# Variants of a minibinder against a putative pterin-4-alpha-carbinolamine dehydratase

The starting design was a 77-residue minibinder with one strand and two helices, modelled along a strand edge and neighbouring helix of a putative pterin-4-alpha-carbinolamine dehydratase from Pseudomonadota. All structures and mutation effects were computed by a prediction model, not measured.

Target: MVTLAQEPCGRGQLAAALSETEIGALLDQVPAWRREGGRLVRDFAFADYHHTMAFVNAVAGVAHGCDHHPVLVVRYGSCRVEYTTHDCAGLSRKDFICAARVDELHPGCE

Starting design: GRMKIKLELDDNEEEIKEMLKLALEMYLGMVKELKEAKESGKYSEDKVKELEIQVQDYKDALENWLEELKKWKKRKA

Binder K4, K6 and E8 made backbone hydrogen bonds to target P70, L72 and V74, while binder M3 lay against target V59, A60 and L72. The binder's first helix covered target Y49, H50, M53 and Y76, and its second reached M53, N57 and H64.

## Round 1: E8D+E18D

E8D+E18D was predicted to be deleterious. Binder E8 had formed a salt bridge with target R75, and binder E18 a hydrogen bond with target Y76. Aspartate keeps the charge but may have lacked the reach. The variant could not be placed reliably, and the start remained the current lead.

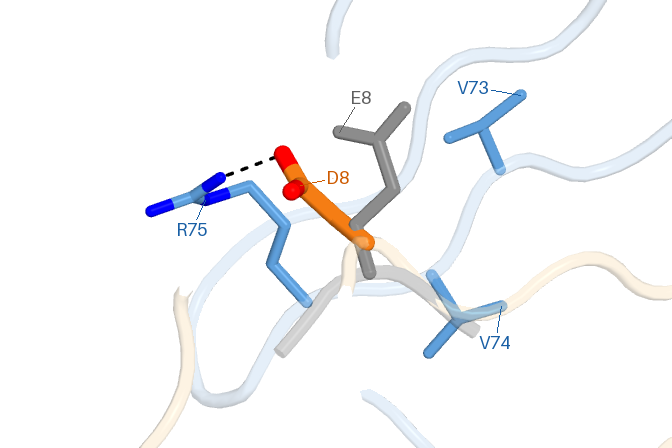
E8D beside target V73, V74 and R75, with the old side chain gray, the new one orange and target residues blue. Each close-up shows one of several predicted models, with close polar atoms joined by dashes; some don't hold up in repeat predictions, and the text doesn't count them.

## Round 2: E15W+L22N

With E15W+L22N, predicted affinity decreased. On the binder's first helix, E15 had rested against target Y76, and L22 against target Y49 and H50. A polar asparagine may suit those rings less than leucine, or tryptophan may have been too bulky. The new binding mode was uncertain.

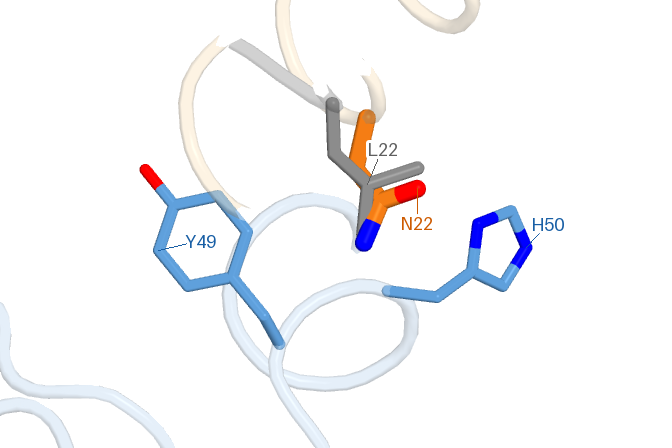
L22N with target Y49 and H50.

## Round 3: M26R

M26R improved predicted binding and became the current lead. This first-helix position lay against target M53 before and after, as arginine's long aliphatic stem allows. Elsewhere, the backbone of binder L9 gained a hydrogen bond to target R75, and binder D10 gained one to the target Y76 backbone, while binder Y58 lost one to target N57. The contact at position 26 itself did not explain the gain.

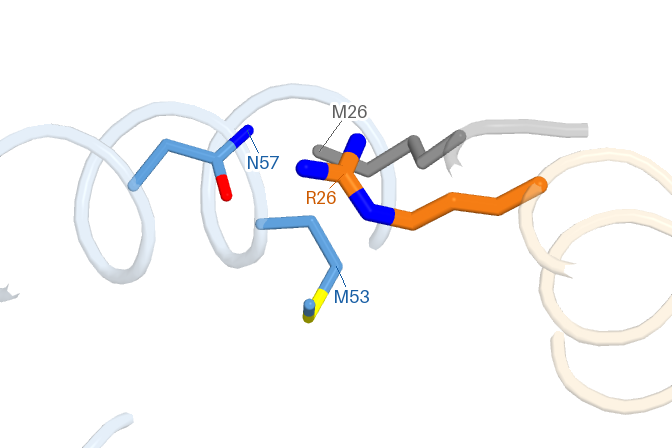
M26R with target M53 and N57.

## Round 4: K4Y+L9E

K4Y+L9E scored below the current lead. Both binder residues had bonded through their backbones, K4 in the strand to target P70 and L72, and L9 in the following loop to target R75. Such bonds need no particular side chain, and without a dependable model of the variant complex the cause remained unclear.

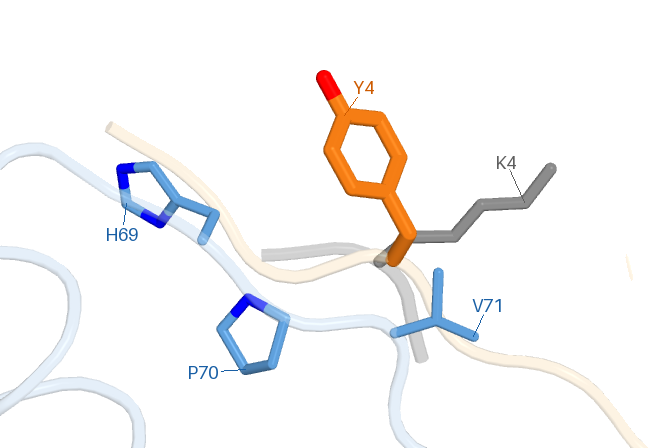
K4Y with target H69, P70 and V71.

## Round 5: E15Q+E50N

The predicted effect of E15Q+E50N was negative. Binder E15 had leaned on target Y76, while E50, on the binder's second helix, only grazed target H64. Each mutation removed a negative charge, which may have mattered, but the variant's placement was too uncertain to say.

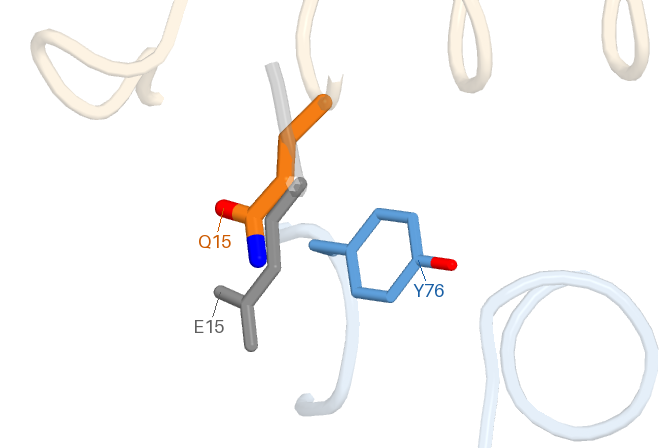
E15Q with target Y76.

## Round 6: M30F

M30F reduced predicted binding. M30, on the binder's first helix, had no consistent target contact, and the phenylalanine only brushed target N57. The hydrogen bonds gained by binder L9 and D10 in round 3 disappeared, suggesting that in these surroundings the ring shifted the fit and offered little in return.

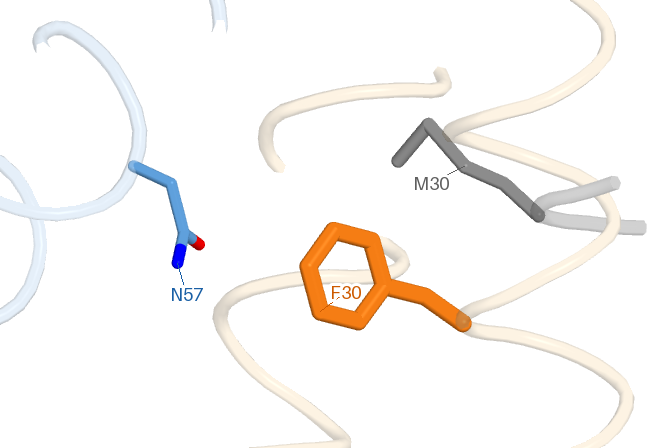
M30F with target N57.

## Round 7: E15P

E15P was predicted to be strongly deleterious. The glutamate had sat against target Y76, and the variant had no well-defined position on the target. Proline lacks an amide hydrogen and restricts the backbone, so it may have distorted the binder's first helix as well as removing that contact.

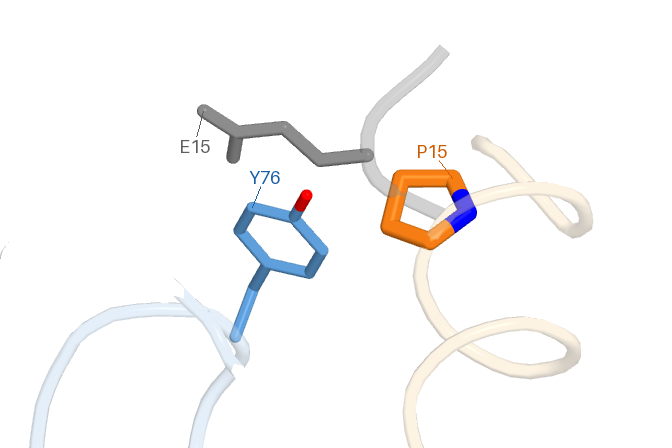
E15P with target Y76.

## Round 8: E15F+E18F

Predicted affinity decreased sharply with E15F+E18F. Both binder glutamates had contacted target Y76, with E18 supplying a hydrogen bond that a phenylalanine side chain cannot make. Two rings may also have crowded the tyrosine, although no trustworthy arrangement of the complex emerged.

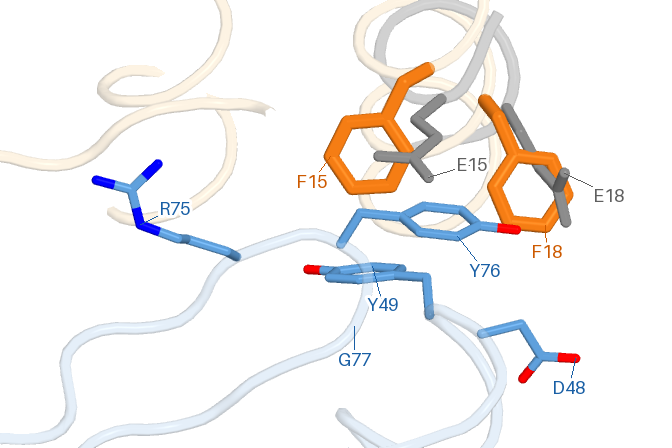
E15F+E18F laid onto the earlier design's pose, with target D48, Y49, R75, Y76 and G77.

## Round 9: L20G+E50F

L20G+E50F scored far above the current lead and was carried forward alongside M26R. Where binder E50 had only skimmed target H64, F50 lay across A60, G61 and H64. Small residues such as alanine and glycine leave a flat helix surface that can suit an aromatic ring.

Binder D46 and Y58 gained hydrogen bonds to target H64 and N57, respectively, while those added in round 3 were lost. Position 20, on the binder's first helix, had no regular target contact in either form. E50F was therefore the likelier contributor, though it was not tested alone.

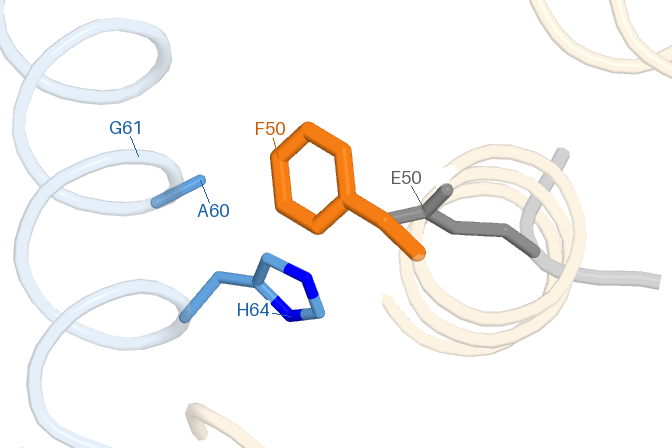
E50F with target A60, G61 and H64.

## Round 10: M19F+R26L

M19F+R26L greatly reduced predicted binding. On the binder's first helix, F19 kept methionine's contacts with target Y49, R75 and Y76. Binder R26 had by now been hydrogen bonding to target N57, whereas L26 rested on target M53. The salt bridge from binder D10 to target R75 was lost, as were hydrogen bonds from binder E18 and D46 to target Y76 and H64. Nonpolar packing apparently did not compensate for these polar contacts.

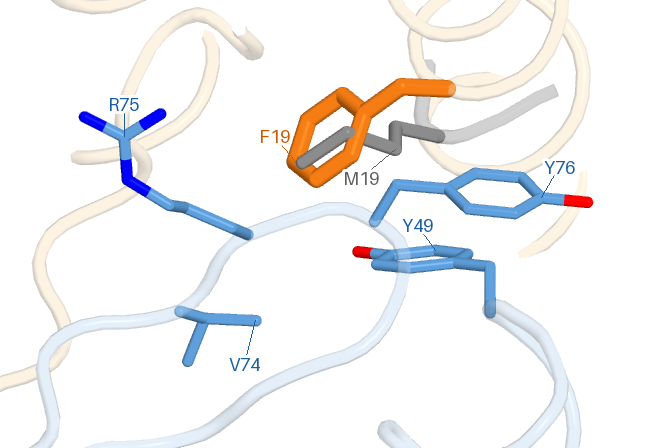
M19F with target Y49, V74, R75 and Y76.

## Round 11: M19Y+K49R

M19Y+K49R had a strongly negative predicted effect. Binder M19 had fitted among target Y49, R75 and Y76, while K49, on the binder's second helix, had no lasting contact. The variant could not be positioned with confidence. Together with round 10, this suggested that flexible methionine fits better than a rigid ring, although both tests included a second mutation.

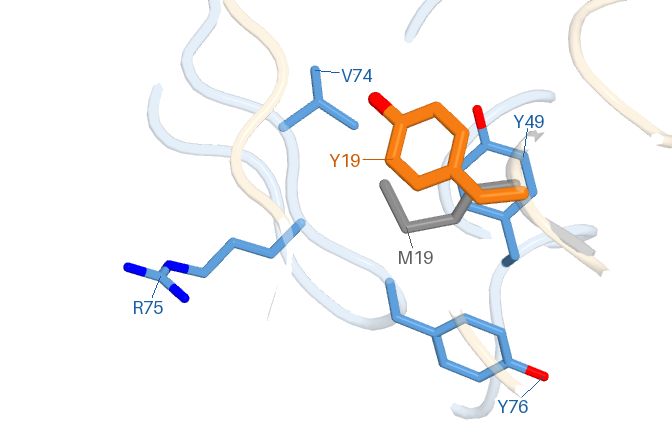
M19Y with target Y49, V74, R75 and Y76.

## Round 12: G1S+L7I

G1S+L7I was predicted to be beneficial, and both mutations joined the current lead. At the binder's N-terminus, a backbone hydrogen bond to target H69 gave way to a marginal contact. Binder I7 lay against target V74 as leucine had, and binder L22 gained contact with target M53. Beta-branched isoleucine favors strands and may have steadied the pairing, but its effect was not isolated.

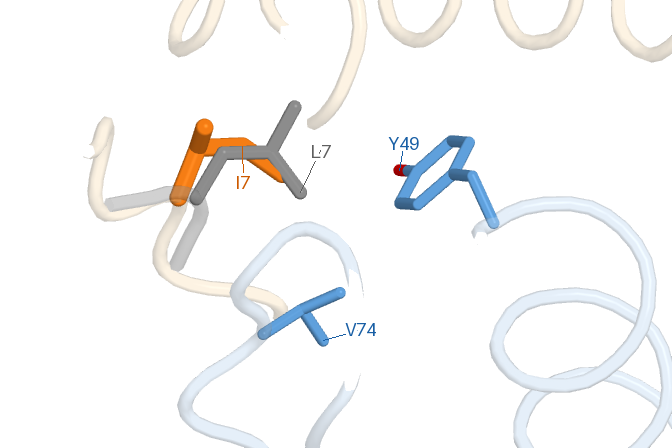
L7I with target Y49 and V74.

## Round 13: F50I+K70E

Predicted affinity decreased with F50I+K70E. Binder I50 still met target H64 but no longer covered A60 and G61, and position 70, further along the binder's second helix, had no stable contact before or after. The lost coverage was the more plausible cause, consistent with round 9.

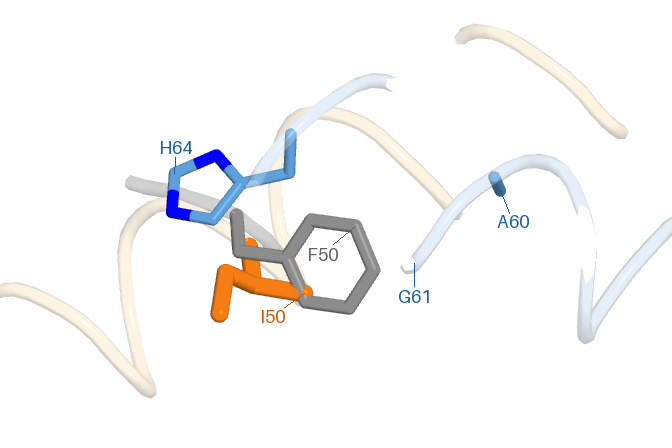
F50I with target A60, G61 and H64.

## Round 14: R26M

The reversion R26M left predicted binding essentially unchanged, and the current lead kept arginine. At this stage binder R26 only grazed target N57, while methionine settled against target M53. The advantage seen in round 3 appeared to depend on the rest of the sequence.

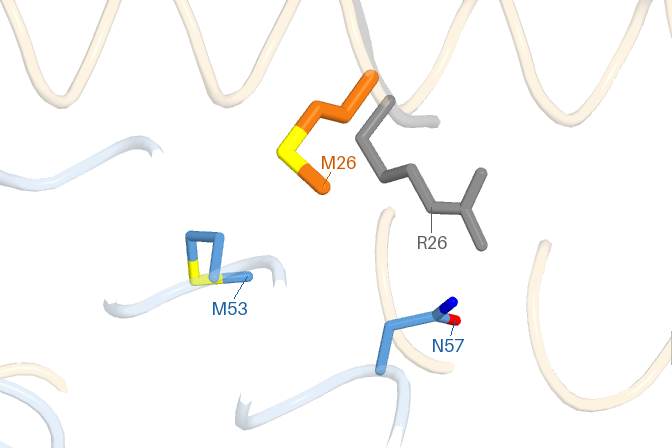
R26M with target M53 and N57.

## Round 15: M30F+Y58N

With M30F+Y58N, predicted affinity increased, and both mutations were kept. On the binder's second helix, N58 gave up tyrosine's packing against target M53 but retained a hydrogen bond to target N57. Binder F30 now lay against N57, which also gained hydrogen bonds from binder R26 and Q54. Binder I53 picked up target H64, while binder M19 and L22 lost contact with target R75 and M53, respectively.

M30F alone had been deleterious in the round 6 prediction. Shrinking residue 58 may have made room for the ring, but Y58N was never tested alone and other positions had changed in between.

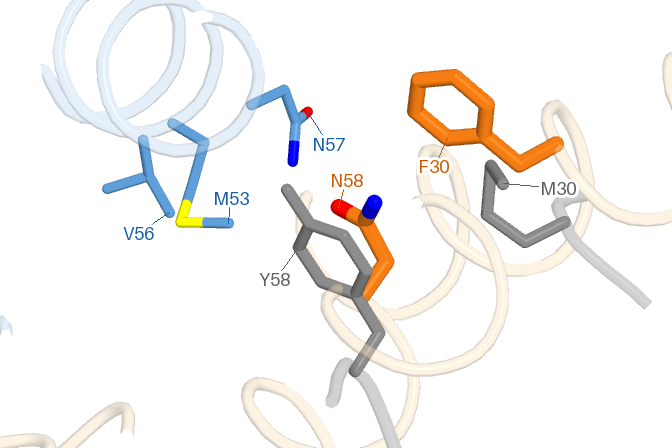
M30F+Y58N with target M53, V56 and N57.

## Round 16: R2L+A61F

R2L+A61F scored far below the current lead. Binder loop residue 2 had only a glancing contact with target H69 in either form. F61, on the binder's second helix, pressed against target M53 and V74, where alanine had scarcely reached M53. Binder M3 gained contact with target H69, but binder I7 lost target V74, F50 lost target A60, and D46 lost its hydrogen bond to target H64. The added bulk may have wedged the binder out of position.

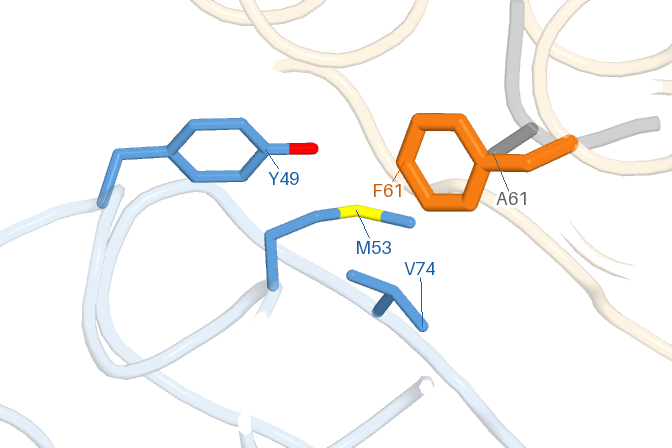
A61F with target Y49, M53 and V74.

## The final design

The best design came from round 15 and carried G1S+L7I+L20G+M26R+M30F+E50F+Y58N. Its predicted binding was greatly improved over the start, and its interface was modelled with confidence.

Final design: SRMKIKIELDDNEEEIKEMGKLALERYLGFVKELKEAKESGKYSEDKVKFLEIQVQDNKDALENWLEELKKWKKRKA

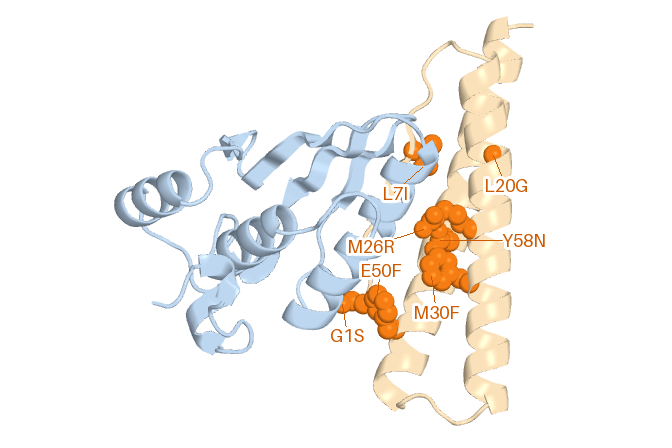
The final complex, with the target pale blue, the binder pale orange and side chains that differ from the start as orange spheres.

## What this target wants from a binder

The predictions favored a binder strand paired through positions 4, 6 and 8 with target P70, L72 and V74, supported by nonpolar side chains at 3 and 7. Around target R75 and Y76, they favored keeping the binder's acidic E8, D10, E15 and E18, with flexible M19 and nonpolar L22 against target Y49.

Along the target helix, the preferred designs placed an aromatic ring at binder position 50 over target A60 and G61, with binder D46 and I53 meeting target H64. Target N57 was best served by hydrogen bonds from binder R26, Q54 and N58 together with packing from F30, although methionine matched arginine at 26 in one background.

The predictions disfavored proline at binder position 15, and F30 while Y58 remained. Variants with shortened acids at 8 and 18, or rings at 15, 18, 19 or 61, also scored lower, though all of that evidence came from paired mutations.